# Side-chain changes in a nanobody against a Cutibacterium protein

The target is a Cutibacterium protein listed under the name Pyrrolo-quinoline quinone.

Target sequence: MTWRISPNVAWTYDEDGVAVATVPDTQVYRLDSSGGIIWDAVAERPGATTDEIVADVAALIHVPADHICEDVISYLHHLESLGIVIARG

Starting nanobody, numbered sequentially along the chain: EVQLVESGGGVVQPGGSLRLSCAASGFTISESYMYWYRQAAGIERELIATISKSGDTKYVDSVKGRFTISRDNSENTMYLQMNSLRAEDTGLYYCARLETPYSFKMYWGQGTLVTVSS

Predicted structure:
């Protein structure tokens, strides 16, 4: 399963992270700290696999990948349900 | 406010033992992954031991069989029992907490110095 940012969102960064607006429903989501990290991992490597995203996040925060794997997967599916990311696979 | 306070560091001879403590406040220790890292002079912090939410433990090869991570949930305190200490174990020892699922923020203690010297 591979992931990319939806073409139907706009986003902005500030000192607290990323805010994402979806179209056409015009909802604005401010991603929490874990969401911002996951967003960056997807945005920096469009088409990355789930495993690649988990590994990138684990390396960034210096923890074993299996300690965050379930949380990353759950958050990716949460973002998909909001229309923020697209899964293929 | 999340706080982690290490104690128990000191000077020991090779082959000696130390027990480090990490007193936690602002969260329940059994609801987080908890870690011990160490940092020798001039290098980056190294993860050496972990304890999962369920109590499962893992160690890097260089400390396996010599170090034991544990916790006392009633005291909200994590421990590192260090046996058969070697000169290369010298460094600052940090406890750390990974906050999940709402952030991947790492919380760090201030560190406690362990010096293994004859």

Every structure and outcome described here is a computed prediction, and none comes from a binding measurement.

## 1. Tyr33Phe + Tyr35Asn

With Tyr33Phe + Tyr35Asn in the binder's CDR1 loop, predicted affinity is far lower than for the starting design, which remains the parent (the best design so far). Both tyrosines lie against target His67, and Tyr35 also hydrogen-bonds to it and touches target Val63. Phenylalanine keeps a ring at 33, but asparagine at 35 is much shorter than tyrosine. The design has no reliable pose, so lost reach is only a plausible explanation.

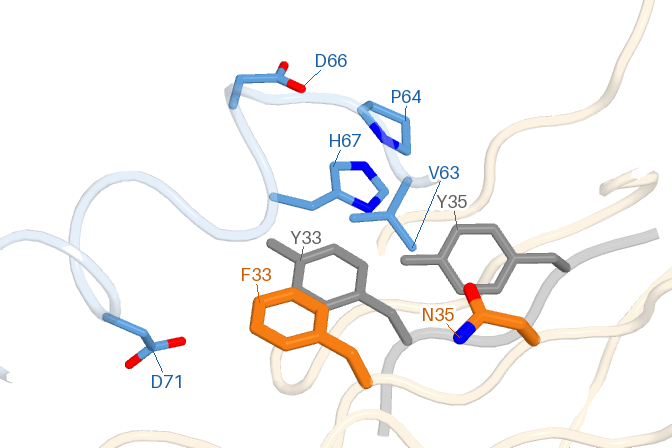
Tyr33Phe + Tyr35Asn near target Val63 and His67, with old side chains in gray, new ones in orange and target residues in blue. The close-ups each come from a single predicted structure, whose polar contacts are dashed; the text goes by what most predictions agree on, which may be fewer bonds.

## 2. Thr100Ser + Phe104Leu

Thr100Ser + Phe104Leu, in CDR3, is about level with the parent by the score and is not kept. Binder Phe104 sits among target Ser34, Ile37, Ile38, Val57, Ile61, Ile68, Asp71 and Val72, a largely hydrophobic pocket between helices. Leucine reaches only Ser34, Ile38 and Ile68, while either residue at 100 merely grazes target Asp71.

The backbone hydrogen bond to target Ser34 passes from binder Tyr102 to Leu104. Binder Lys58 loses its salt bridge to target Asp66, and binder Leu98 gains contact with target Ile68. These contacts do not readily explain why the smaller side chain costs so little.

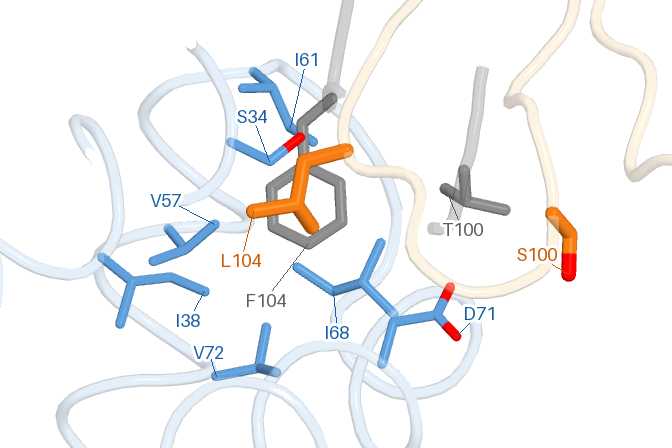
Thr100Ser + Phe104Leu with target Ser34, Ile38, Ile68 and Asp71.

## 3. Pro101Gly + Phe104His

Pro101Gly + Phe104His is far inferior by the score and is discarded. The model cannot place this binder with confidence. Histidine offers a polar ring to the mostly nonpolar pocket, and glycine may loosen a loop whose proline only brushes target Ser34 and Asp71. Either could contribute.

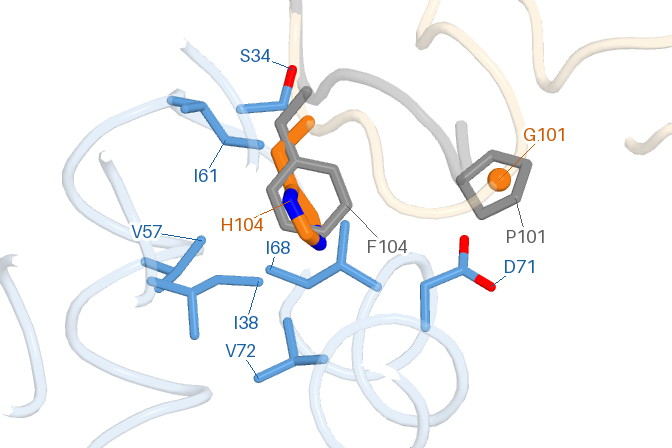
Pro101Gly + Phe104His with target Ser34, Ile38, Val57 and Ile68.

## 4. Tyr35His + Tyr102Phe

Predicted affinity is much lower for Tyr35His + Tyr102Phe, so the parent stands. Binder Tyr102 bonds to target Ser34 through its backbone, which phenylalanine could also do. Suspicion therefore falls on the shorter histidine at 35, which may not span target Val63 and His67, although there is no dependable pose to check.

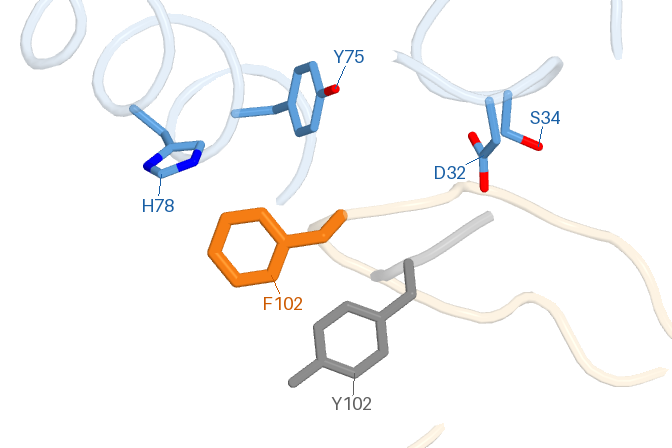
Tyr102Phe beside target Asp32, Ser34, Tyr75 and His78.

## 5. Pro101Lys + Ser103Gly

Pro101Lys + Ser103Gly is superior by the score and becomes the parent. The old residues hardly meet the target. Now the backbones of binder Thr100, Lys101 and Gly103 hydrogen-bond to target Ser34, replacing the bond from Tyr102. The Lys101 backbone also bonds to target Tyr75, and binder Leu98 settles against target His67 and Ile68.

Replacing proline frees a backbone NH, and glycine permits unusual backbone angles. The benefit thus seems to lie in loop shape more than in lysine's charge, though neither change is tested alone.

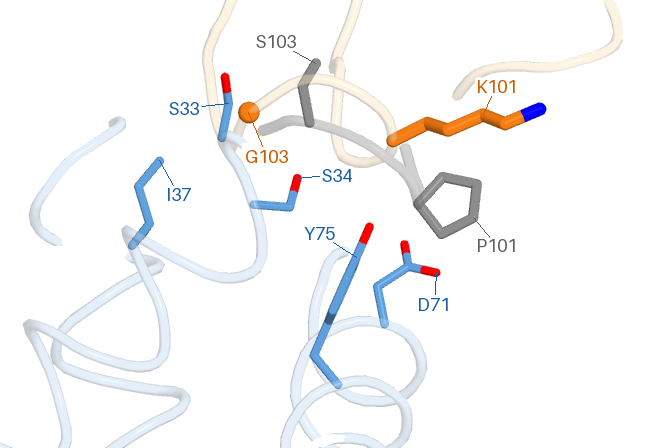
Pro101Lys + Ser103Gly with target Ser33, Ser34, Asp71 and Tyr75.

## 6. Tyr33Arg + Met106Leu

Tyr33Arg + Met106Leu gives higher predicted affinity, and both changes are carried forward. The partners stay the same: binder position 33 rests on target His67, and 106 on target Val63. Leucine is less flexible than methionine, and arginine may suit a surface bearing target Asp66 and Asp71, but the contacts themselves do not explain the gain.

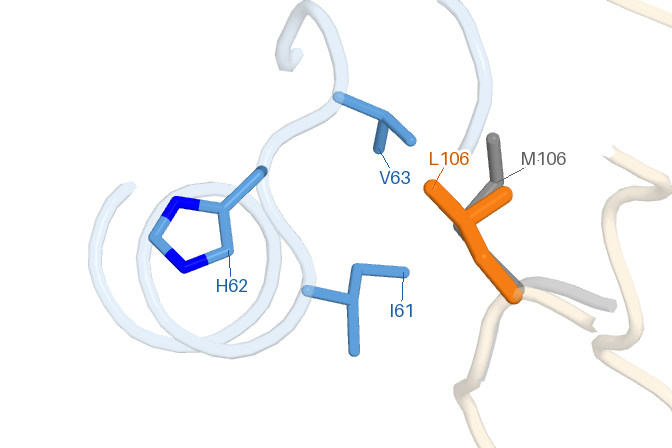
Met106Leu beside target Ile61, His62 and Val63.

## 7. Thr100Glu + Leu106Val

The design with Thr100Glu + Leu106Val is inferior by the score and is dropped. In the parent, binder Thr100 hydrogen-bonds to target Asp71 and, through its backbone, to target Ser34. Glutamate loses both bonds and puts a negative charge near Asp71, probably causing repulsion.

Binder Val106 meets target Ile61 instead of Val63, and binder Thr50 leaves target His67. New contacts, such as binder Trp108 against target His62, apparently do not compensate.

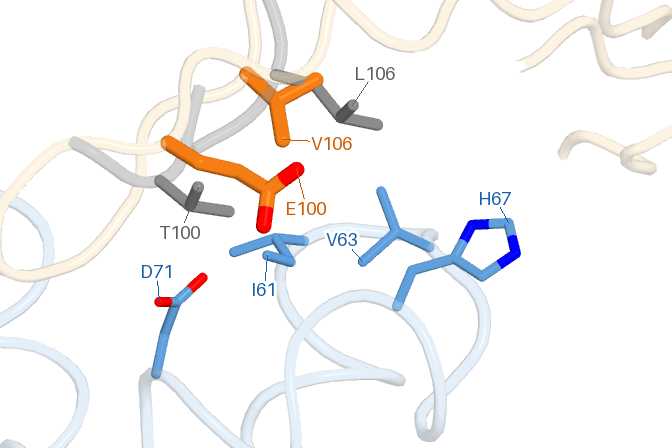
Thr100Glu + Leu106Val near target Ile61, Val63 and Asp71, with the parent laid onto the new pose.

## 8. Phe104Leu + Leu106Phe

For Phe104Leu + Leu106Phe, predicted affinity is far lower, and the parent is retained. The swap removes the ring from the target pocket, where it now also touches Tyr75, and adds one beside target Val63. No credible pose emerges. An underfilled pocket and crowding at binder position 106 are both possible causes.

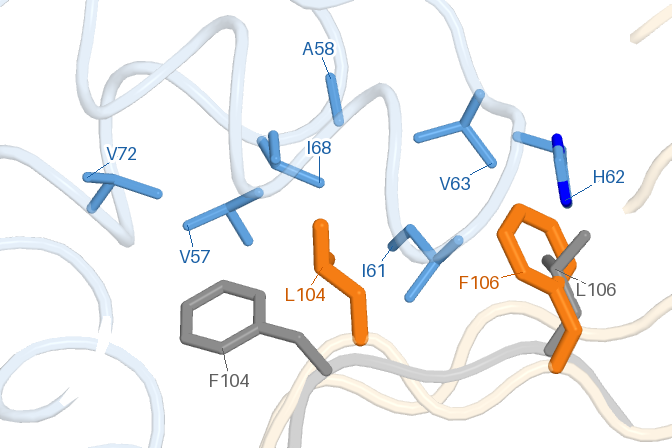
Phe104Leu + Leu106Phe laid onto the parent's pose, near target Val57, Ile61, Val63 and Ile68.

## 9. Thr100His + Lys105Ala

By the score, Thr100His + Lys105Ala is far inferior, and it is set aside. Binder His100 still touches and hydrogen-bonds to target Asp71. However, binder positions 100 and 103 lose their backbone bonds to target Ser34, while Phe104 gains one and parts from target Tyr75. Alanine at 105 gives up only a glancing contact with target Ile61. A disturbed loop may be responsible, but these shifts seem modest for so large a drop.

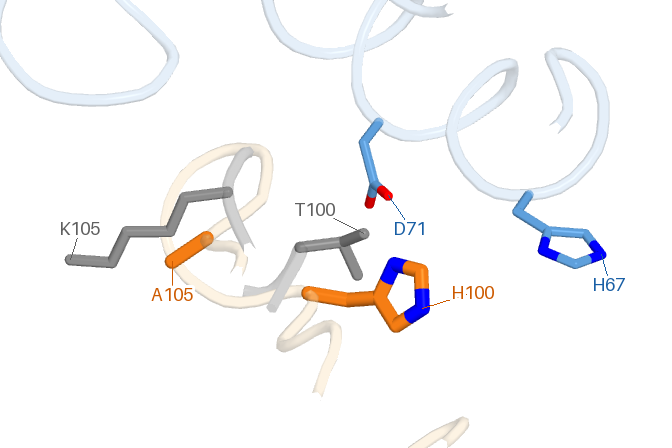
Thr100His + Lys105Ala with target His67 and Asp71, the parent superimposed on the new pose.

## 10. Arg33Tyr + Phe104Leu

Arg33Tyr + Phe104Leu has lower predicted affinity and is not adopted. The restored tyrosine lies on target His67, as arginine does. Binder Leu104 contacts only target Ile38 and Ile68, and binder Thr100 loses its hydrogen bond to target Asp71. Poorer pocket filling may matter, but leucine is tolerated in design 2, so either its cost depends on the surrounding sequence or the reversion at 33 contributes.

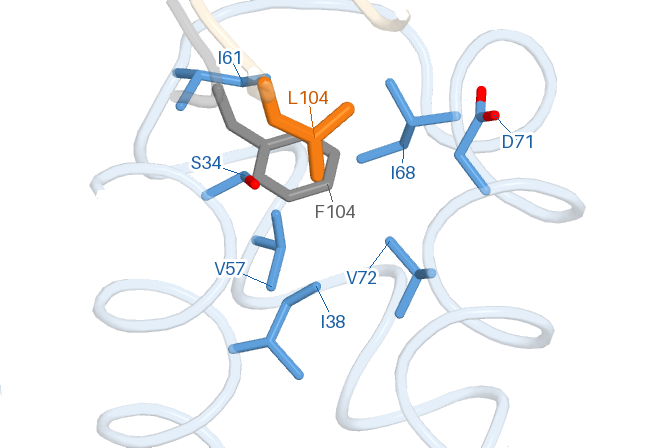
Phe104Leu among target Ile38, Val57, Ile61, Ile68 and Val72.

## 11. Tyr35Lys + Gly103Glu

Tyr35Lys + Gly103Glu proves greatly inferior by the score, leaving the parent in place. Its position on the target is uncertain. Lysine lacks the flat ring that covers target Val63 and His67, and glutamate may prevent the backbone shape that brings binder Gly103 to target Ser34.

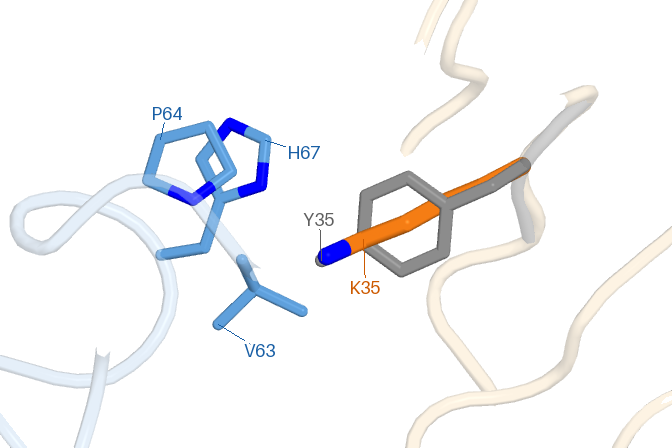
Tyr35Lys laid onto the parent's pose, beside target Val63, Pro64 and His67.

## 12. Lys105Phe + Leu106Asp

Predicted affinity is much lower with Lys105Phe + Leu106Asp, and neither change is kept. Aspartate puts a charge where binder Leu106 meets the nonpolar target Val63, and shielding a charge from water is usually costly. Binder Lys105 only skims target Ile61, but without a trustworthy pose, harm from phenylalanine there cannot be excluded.

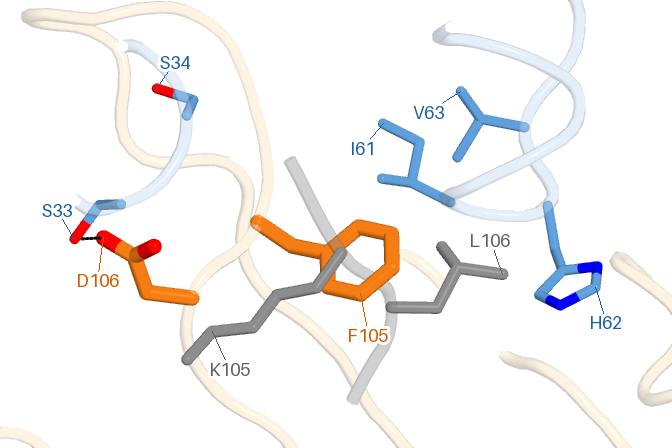
Lys105Phe + Leu106Asp with target Ser34, Ile61, His62 and Val63.

## 13. Tyr35Ile + Lys105Leu

Tyr35Ile + Lys105Leu is far inferior to the parent by the score and is rejected. No convincing complex is modelled. Isoleucine is hydrophobic but cannot supply tyrosine's hydrogen bond to target His67, which suggests a cause consistent with the other losses of Tyr35. Yet the designs that replace binder Lys105 also all fare badly, so that residue may matter more than its faint contact implies.

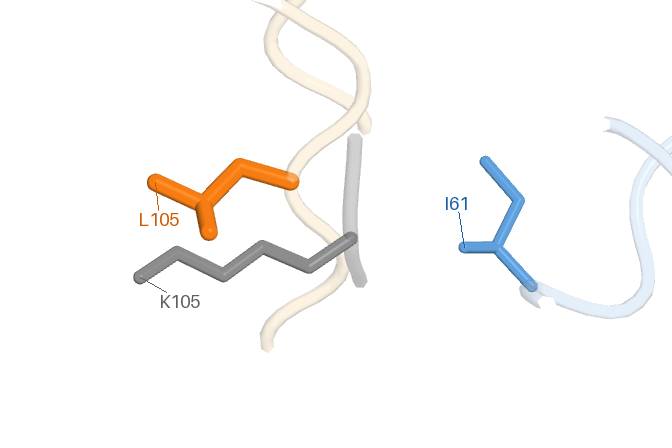
Lys105Leu laid onto the parent's pose, next to target Ile61.

## 14. Thr28Ile + Phe104Leu

Thr28Ile + Phe104Leu yields far lower predicted affinity, so the parent continues. Binder position 28 has no lasting target contact before or after. Leu104 gains a backbone bond to target Ser34 but packs against only target Ile61 and Ile68. The bonds from binder Thr100 to target Asp71 and from binder Gly103 to target Ser34 disappear. Together with design 10, this suggests that the loop introduced in design 5 relies on phenylalanine more than the original does, although an indirect effect of Ile28 remains possible.

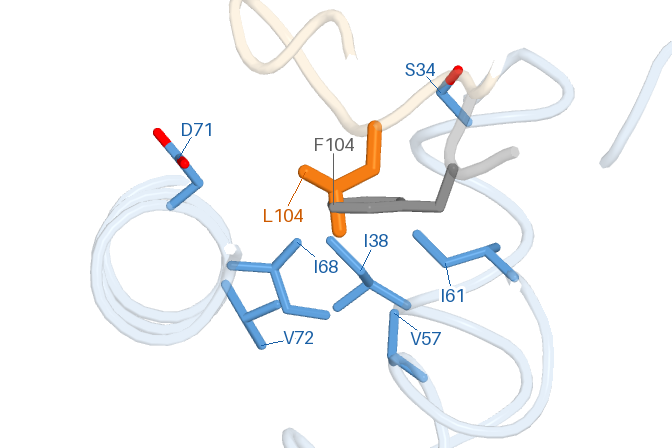
Phe104Leu with target Ser34, Ile61, Ile68 and Asp71.

## 15. Thr50Asp + Ser54Asn

Thr50Asp + Ser54Asn, in CDR2, yields higher predicted affinity, and this design becomes the parent. Binder Asp50 lies against target His67, as threonine does, while position 54 makes no persistent contact in either form. A carboxylate could interact favorably with histidine, but no new hydrogen bond or salt bridge appears, so the contacts leave the gain unexplained.

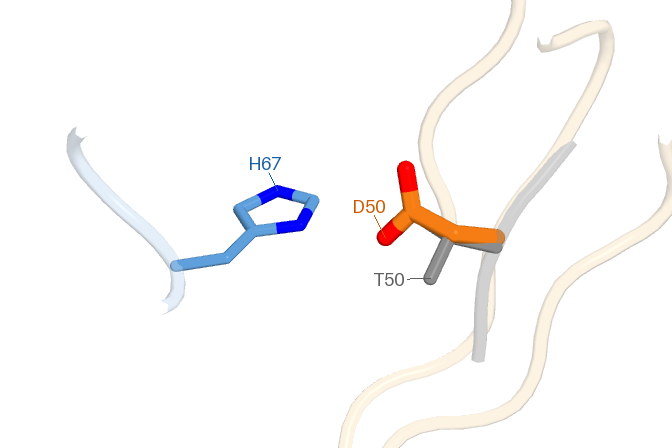
Thr50Asp beside target His67.

## 16. Gly103Asn + Phe104Val

Gly103Asn + Phe104Val is far inferior by the score and is not carried forward. Valine reaches only target Ile61 and Ile68, and asparagine trades glycine's backbone bond for a light touch on target Ser34 and Gly35. Binder Thr100 loses its bonds to target Ser34 and Asp71, and binder Asp50 separates from target His67. The pair appears both to underfill the pocket and to unseat the loop.

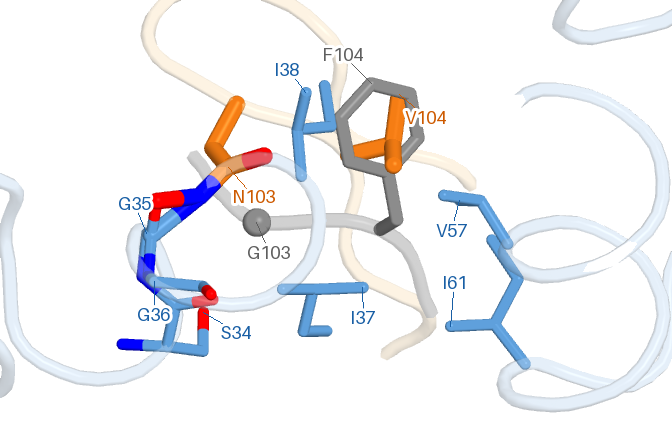
Gly103Asn + Phe104Val with target Ser34, Gly35, Ile38 and Ile61.

## The resulting nanobody

Design 15 is the best overall, carrying Tyr33Arg + Thr50Asp + Ser54Asn + Pro101Lys + Ser103Gly + Met106Leu. Its predicted affinity is far higher than that of the starting design, and its interface is modelled with moderate confidence.

Final sequence: EVQLVESGGGVVQPGGSLRLSCAASGFTISESRMYWYRQAAGIERELIADISKNGDTKYVDSVKGRFTISRDNSENTMYLQMNSLRAEDTGLYYCARLETKYGFKLYWGQGTLVTVSS

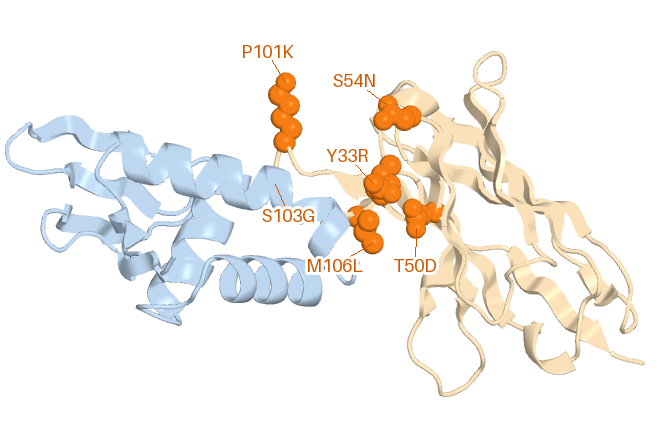
The whole final complex, with the target in pale blue, the binder in pale orange and side chains that differ from the start as orange spheres.

## What this target wants from a binder

The predictions favor phenylalanine at binder position 104, filling the hydrophobic pocket between the target's helices. Around it they favor a loop that offers its backbone to target Ser34, as Thr100, Lys101 and Gly103 do, with the small, neutral Thr100 also bonding to target Asp71.

A second patch centers on target Val63 and His67. Here the preferred binder supplies the ring and hydroxyl of Tyr35, a nonpolar Leu106 against Val63, and Arg33, Asp50 and Leu98 around His67. Binder Tyr37, Leu47 and Lys58, which are never varied, add a hydrogen bond to the backbone of target His62, packing on target Pro64 and a salt bridge to target Asp66, respectively.

Because every change comes in a pair, preferences at single positions are inferences. With that caution, the predictions argue against replacing binder Tyr35 or Lys105, or Gly103 once it is in place. They also disfavor glutamate or histidine at 100, aspartate or phenylalanine at 106, and a smaller or polar side chain at 104, where leucine is tolerated only alongside Ser100 in the original loop.